An aspartate on one helix is the most distinctive residue of this site on the K Homology domain-containing protein from Nitrososphaeria. It offers a negative charge in the middle of a surface lined with nonpolar side chains. The starting design was a 67-residue minibinder that laid two helices and their connecting loop across that surface. All structures and effects described here come from computational prediction, and real binding may differ.

Target sequence: MALKMDIKIPKERVGALIGKGGRIKEALEEFCNVLVEVDSESGQITVSTEDQTNIVGLTRVIDVVKAIGRGFSYERAKALLDEEYALDIIDLTDYAGKSESNLIRIKGRIIGAEGKARRIIEELTDTYISVYGHTVAIIGTVDDIKAAREAIETLAQGSQHKTVYDRLQKRRTRLKLERLQLWERREKI

Starting binder sequence: MSEEIKKLKKELEELQEELVELAKEYIETQPDNYIERIKLFRKLVKLQKKVIELEKELEEAEKEEKK

Predicted structure:
Amino acid sequence: MALKMDIKIPKERVGALIGKGGRIKEALEEFCNVLVEVDSESGQITVSTEDQTNIVGLTRVIDVVKAIGRGFSYERAKALLDEEYALDIIDLTDYAGKSESNLIRIKGRIIGAEGKARRIIEELTDTYISVYGHTVAIIGTVDDIKAAREAIETLAQGSQHKTVYDRLQKRRTRLKLERLQLWERREKI
Amino acid sequence: MSEEIKKLKKELEELQEELVELAKEYIETQPDNYIERIKLFRKLVKLQKKVIELEKELEEAEKEEKK
Repeated sequence: MALKMDIKIPKERVGALIGKGGRIKEALEEFCNVLVEVDSESGQITVSTEDQTNIVGLTRVIDVVKAIGRGFSYERAKALLDEEYALDIIDLTDYAGKSESNLIRIKGRIIGAEGKARRIIEELTDTYISVYGHTVAIIGTVDDIKAAREAIETLAQGSQHKTVYDRLQKRRTRLKLERLQLWERREKI
Repeated sequence: MSEEIKKLKKELEELQEELVELAKEYIETQPDNYIERIKLFRKLVKLQKKVIELEKELEEAEKEEKK
């Protein structure tokens, strides 16, 4: 019995999913023995398998497709094939409501001049971040996603960038110290 | 078919159905509920390991019966 899962992505993202010569689509199909069917006109993606030996792998492929749909390149989205990484998607309409101008303003705060705000958050949290349409998508480990999400939500609510960056820098410093202390303890034993 | 093989096949079928339903739930969980998605994903991984182990047990039992 075939297992089928349906995903819709923006039709303009379909090319990024397929890749040159179908290379990305093929890589995903080979990862866990699935068929990826693409309707370019609608953006409807159907992922199916007759071989249910790797259902976890299927969910990884589906998360990669979702990430590409939220504006990630395959090079970043493929991190999701590793079970350590997760995808989180924030709906910015939760902060902007129905206002298009408010959405544009909030997106601008998260991206920053020439993408600087986004890149600072990525560096401080070890995440990948994509602002696309009405969403912000985050790829990272669970704890890193939590920090990045809180930073993005705080910016969306109107807080100053400096406040967000200072909090993230303190977190990164604390985590480095905790790793050194744990590592030193194991070394002495 | 031995009773052991019948029991293993039934158990495998039940676990596989559970795994598929859990995968559907994982995929359908809304983006803004990422804590729930992580919990579901961890359940998926654990359940798939059980299925793989049971498949190995079934293969060994079927091999012994054919001797």

The aspartate, target Asp63, accepted a hydrogen bond from binder Tyr26 and formed a salt bridge with binder Arg37. Every substitution below was made in the binder, and each variant was built on and compared with the running best.

## Variant 1

Val20 to Tyr, Ile27 to Tyr, Tyr34 to Gln and Arg42 to Asn together made predicted binding much weaker. No reliable complex emerged, so the new contacts were unknown. In the starting design, Ile27 had rested against target Met5 and Ile62, and Tyr34 against target Asp88, Ile145, Lys146 and Arg149. Crowding at position 27 or the lost ring at 34 could have contributed.

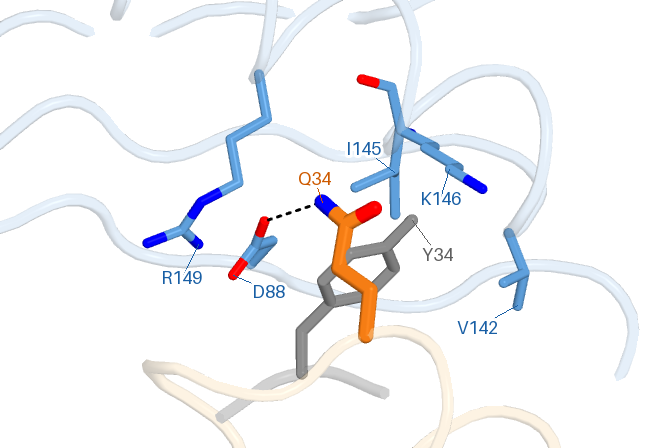
Tyr34 to Gln near target Asp88, Ile145 and Arg149, with the old side chain gray, the new one orange and target residues blue. Only one of the repeated predictions is pictured each time, with dashes for its possible hydrogen bonds; the text follows the consensus of the predictions, so the two can differ.

## Variant 2

With Gln16 to Leu, Val20 to Trp, Ile27 to Ala and Ile38 to Trp, predicted affinity was essentially unchanged. Leu16 reached target Gln52, Trp20 covered target Leu3, Met5, Ile55 and Leu58, and Trp38 added target Glu83, Glu84 and Ala86. The small Ala27, however, lost target Ile62. Gains and losses may have cancelled, and the starting design remained the running best.

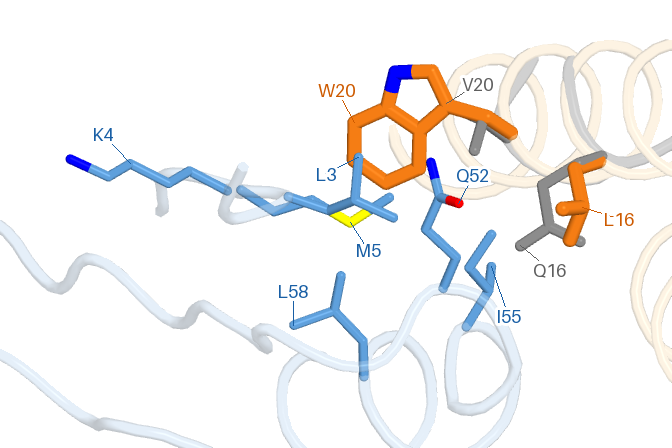
Val20 to Trp and Gln16 to Leu near target Leu3, Met5, Gln52, Ile55 and Leu58.

## Variant 3

Predicted affinity decreased sharply with Ala23 to Leu, Ile27 to Trp and Gln48 to Tyr. Again the binder could not be placed with confidence. Gln48, on the second helix, had hydrogen-bonded to target Asn54 and the backbone of target Ile55 and Val56, an arrangement tyrosine would struggle to copy. This was also the second unplaced variant with a large ring at position 27, suggesting limited room there.

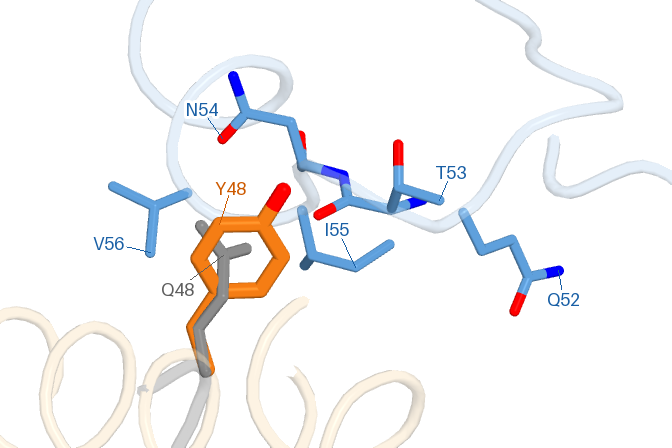
Gln48 to Tyr near target Asn54, Ile55 and Val56, with the variant laid onto the earlier design's pose.

## Variant 4

Ala23 to Gly, Arg37 to Ser, Ile38 to Asp and Phe41 to Trp were expected to hurt greatly. Trp41 kept the old ring's packing and added a hydrogen bond to the backbone of target Glu83, while Gly23, like alanine, only grazed the target. Ser37 lost the salt bridge to target Asp63, and Asp38 put a charge against nonpolar target Val142. These last two were plausible causes, though neither was tested alone.

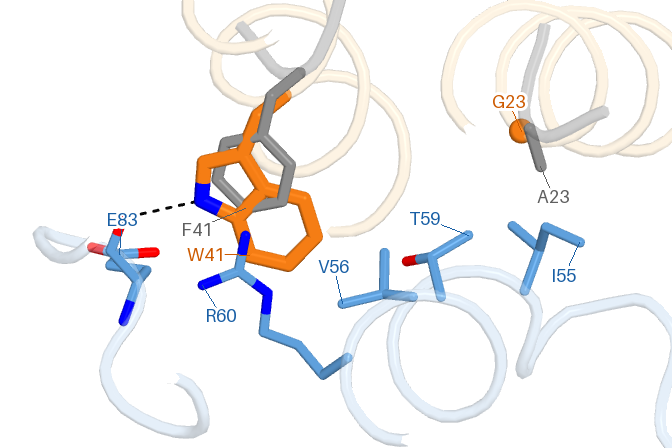
Phe41 to Trp and Ala23 to Gly near target Ile55, Val56, Thr59, Arg60 and Glu83.

## Variant 5

Thr29 to Met, Pro31 to Tyr, Ile38 to Trp and Glu55 to Gln made predicted binding stronger. In the loop, Pro31 had packed only against target Ile89. Tyr31 added target Lys66 and Leu87 and hydrogen-bonded to target Asp63, so both its ring and its hydroxyl found partners. Trp38 extended from target Val142 to Glu83 and Glu84, whereas Met29 and Gln55 made little or no contact. The two aromatics probably supplied the gain, and all four substitutions entered the running best.

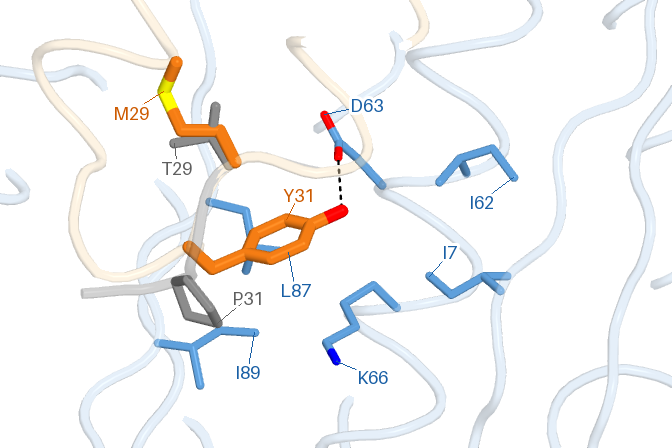
Pro31 to Tyr and Thr29 to Met, shown with target Asp63, Lys66, Leu87 and Ile89.

## Variant 6

The combination of Tyr26 to Lys, Tyr31 to Met, Ile35 to Phe and Ile52 to Ser gave far weaker predicted binding. Lys26 formed a salt bridge with target Asp63 but lost the hydrogen bond to target Arg60. Met31 preserved the loop's packing without its hydrogen bond, Ser52 let go of target Thr53, and Phe35 stayed peripheral. An added charge pair apparently could not offset these losses.

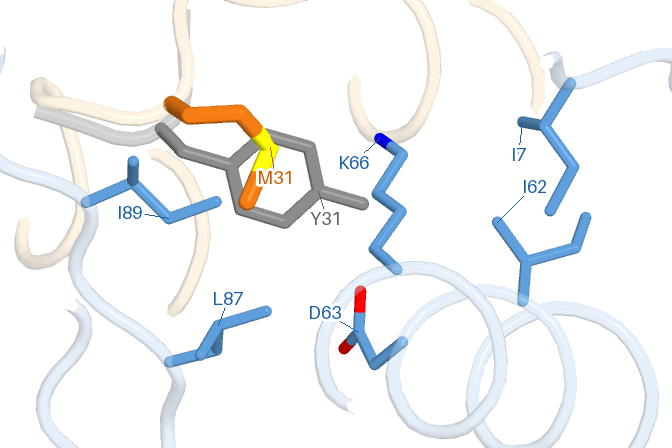
Tyr31 to Met near target Asp63, Lys66, Leu87 and Ile89.

## Variant 7

Leu12 to Phe, Tyr34 to Leu and Ile52 to Val left predicted affinity about where it was. Leu34 packed against target Asp88 and Ile145 as tyrosine had, suggesting that this position did not require a ring. Phe12 made no lasting contact, and the shorter Val52 only brushed target Thr53. Variant 5 remained the running best.

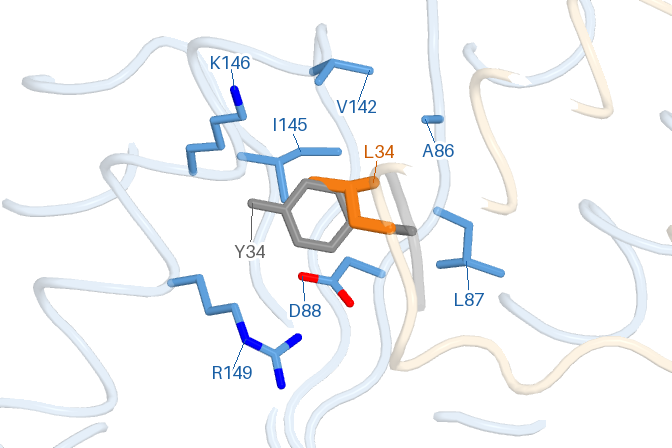
Tyr34 to Leu near target Asp88, Val142 and Ile145.

## Variant 8

Predicted affinity decreased with Leu19 to Gln, Tyr31 to Ile, Tyr34 to Phe and Ile52 to Lys. Gln19 and Lys52 kept their predecessors' contacts, although Gln19 now set a polar group against target Ile55. Phe34 broadened its packing to target Ala86, Leu87 and Val142. Ile31 lost both target Lys66 and the hydrogen bond to target Asp63. As in variant 6, the missing Tyr31 hydroxyl may have mattered.

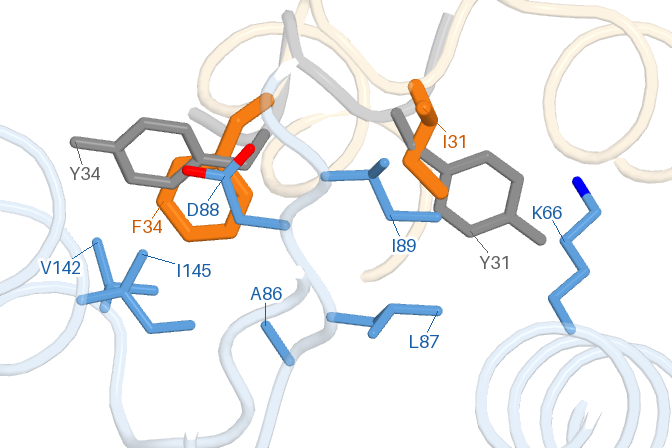
Tyr34 to Phe and Tyr31 to Ile near target Lys66, Leu87, Asp88, Ile89 and Ile145.

## Variant 9

Together, Leu12 to Phe, Lys24 to Phe, Asp32 to Ser and Leu44 to Ile were expected to help. Lys24 had lain against target Met5, and Phe24 covered both Met5 and Leu3, a nonpolar strand surface well suited to a ring. Ile44 packed against target Ile55, where leucine had only skimmed nearby residues. Phe12 reached target Thr53, unlike in variant 7, and Ser32 removed a negative charge near target Asp88. No single cause could be isolated, and this variant became the running best.

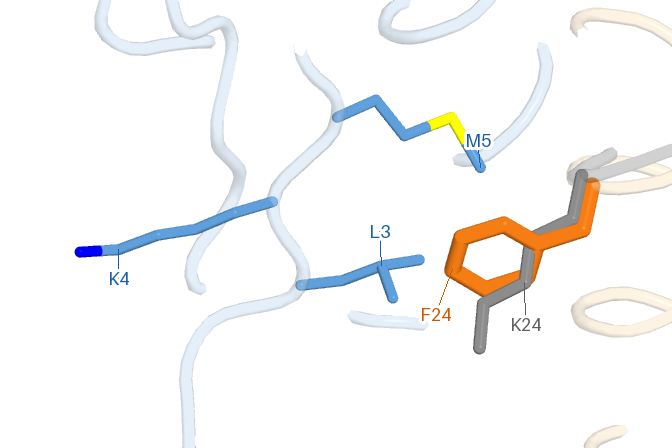
Lys24 to Phe beside target Leu3, Lys4 and Met5.

## Variant 10

Ser32 to Asp, Trp38 to Val, Val45 to Trp and Gln48 to Leu brought a large decrease in predicted affinity. Leu48, lacking an amide, lost the hydrogen bonds to the backbone of target Ile55 and Val56. Val38 no longer reached target Ala86, and Trp45 found no new partners despite its bulk. Asp32 restored the charge near target Asp88. The lost backbone bonds were one likely cost.

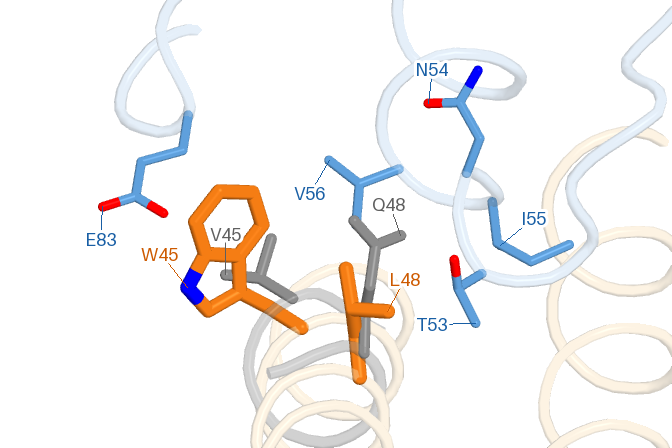
Gln48 to Leu and Val45 to Trp near target Asn54, Ile55, Val56 and Glu83.

## Variant 11

Predicted binding was much weaker after Tyr26 to Phe, Ser32 to Ala, Ile44 to Lys and Ile52 to Tyr. The model found no dependable arrangement of the two proteins, leaving only the old contacts as evidence. Phe26 lacked the hydroxyl that had linked target Arg60 and Asp63, and Lys44 introduced a charge where isoleucine had met target Ile55. Either could have destabilized the interface.

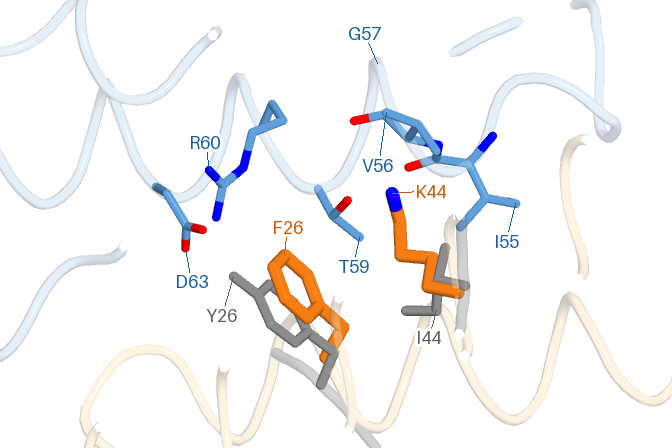
Tyr26 to Phe and Ile44 to Lys near target Ile55, Arg60 and Asp63, with the variant laid onto the earlier design's pose.

## Variant 12

Leu19 to Met, Ile35 to Pro and Arg37 to Tyr were expected to hurt substantially. Met19 added target Thr53 to its contact with Ile55. Tyr37, however, replaced the salt bridge to target Asp63 with a neutral hydrogen bond, and binder Tyr31 lost its own bond to that aspartate. Pro35 made no steady contact and might also have disturbed the start of the second helix.

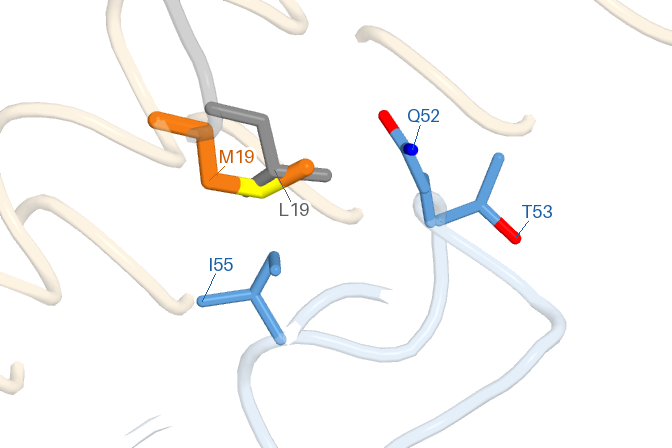
Leu19 to Met near target Gln52, Thr53 and Ile55.

## Variant 13

With Tyr34 to His, Ile35 to Val and Ile44 to Phe, predicted binding was weaker. The contacts did not explain this. His34 kept its packing and gained a hydrogen bond to target Asp88, Val35 settled against target Val142, and Phe44 spread from target Ile55 to Val56 and Thr59. More contacts did not guarantee a better prediction.

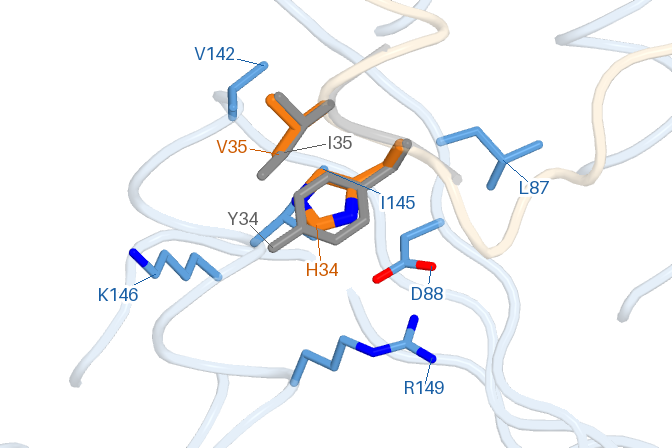
Tyr34 to His and Ile35 to Val near target Asp88, Val142 and Ile145.

## Variant 14

Gln16 to Phe, Ile27 to Lys, Ile35 to Val and Arg37 to Asn decreased predicted affinity. Phe16 gained target Ile55 but lost a hydrogen bond to the backbone of target Gln52. Lys27 traded target Ile62 for Ile7 and bonded to the backbone of target Asp6, while Val35 and Asn37 made no lasting contacts. Every replacement of Arg37 had now accompanied weaker predicted binding, suggesting that its salt bridge to target Asp63 mattered.

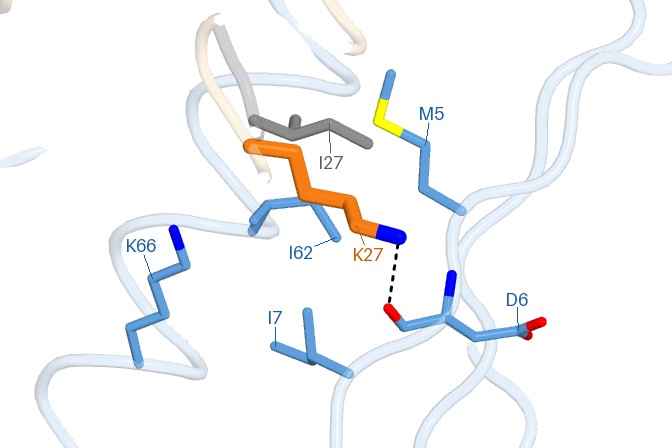
Ile27 to Lys near target Met5, Asp6, Ile7, Ile62 and Lys66.

## Variant 15

Predicted affinity increased with Gln16 to Leu, Val20 to Ile and Ala23 to Gly, all on the first helix. Leu16 gave up a hydrogen bond but kept its packing against target Gln52 and Thr53. The longer Ile20 added target Gln52 to its contact with Leu3, while Gly23 loosened the contact with target Ile55. Better nonpolar packing may have helped, but the contacts explained the gain only partly. Leu16 and Gly23 had each appeared in an earlier variant without improvement, so their effects may have depended on context. All three were carried forward.

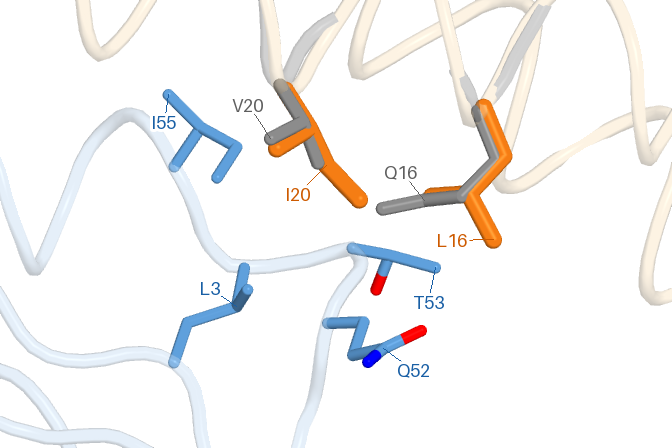
Val20 to Ile and Gln16 to Leu near target Leu3, Gln52, Thr53 and Ile55.

## The resulting design

The best design overall combined the substitutions of variants 5, 9 and 15. Its interface was modelled with confidence, and its predicted binding was far stronger than that of the starting design.

Final binder sequence: MSEEIKKLKKEFEELLEELIELGFEYIEMQYSNYIERWKLFRKIVKLQKKVIELQKELEEAEKEEKK

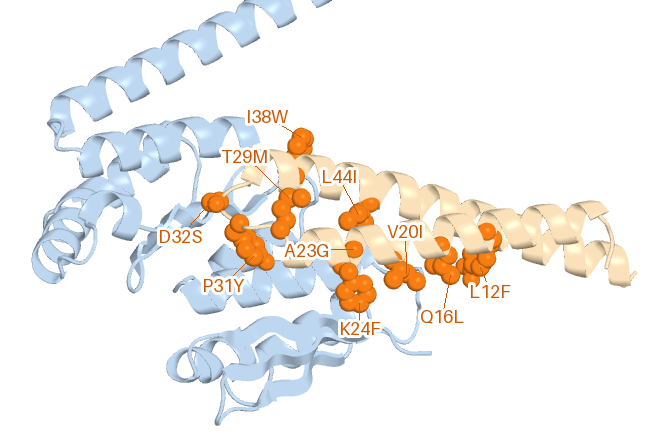
The final complex, with the target pale blue, the binder pale orange and side chains that differ from the start as orange spheres.

## What the target wants from a binder

The predictions favored two polar anchors. At the first, binder Tyr26, Tyr31 and Arg37 surrounded target Asp63 with two hydroxyls and a positive charge, and Tyr26 also reached target Arg60. At the second, the amide of binder Gln48 bonded to the backbone of target Ile55 and Val56.

Around these anchors, the predictions favored nonpolar packing. Binder Leu16, Leu19, Ile20 and Ile44 covered the region of target Gln52, Thr53 and Ile55, while binder Phe24 and Ile27 met target Met5. Binder Phe41 and Val45 lay against target Val56, and binder Trp38 against target Ala86 and Val142. Binder position 34 appeared to accept either tyrosine or leucine against target Ile145.

The predictions argued against replacing any anchor residue, placing a large ring at binder position 27, or putting charges against nonpolar patches from binder positions 38 and 44. Because substitutions were always tested in groups, each of these preferences remained an inference.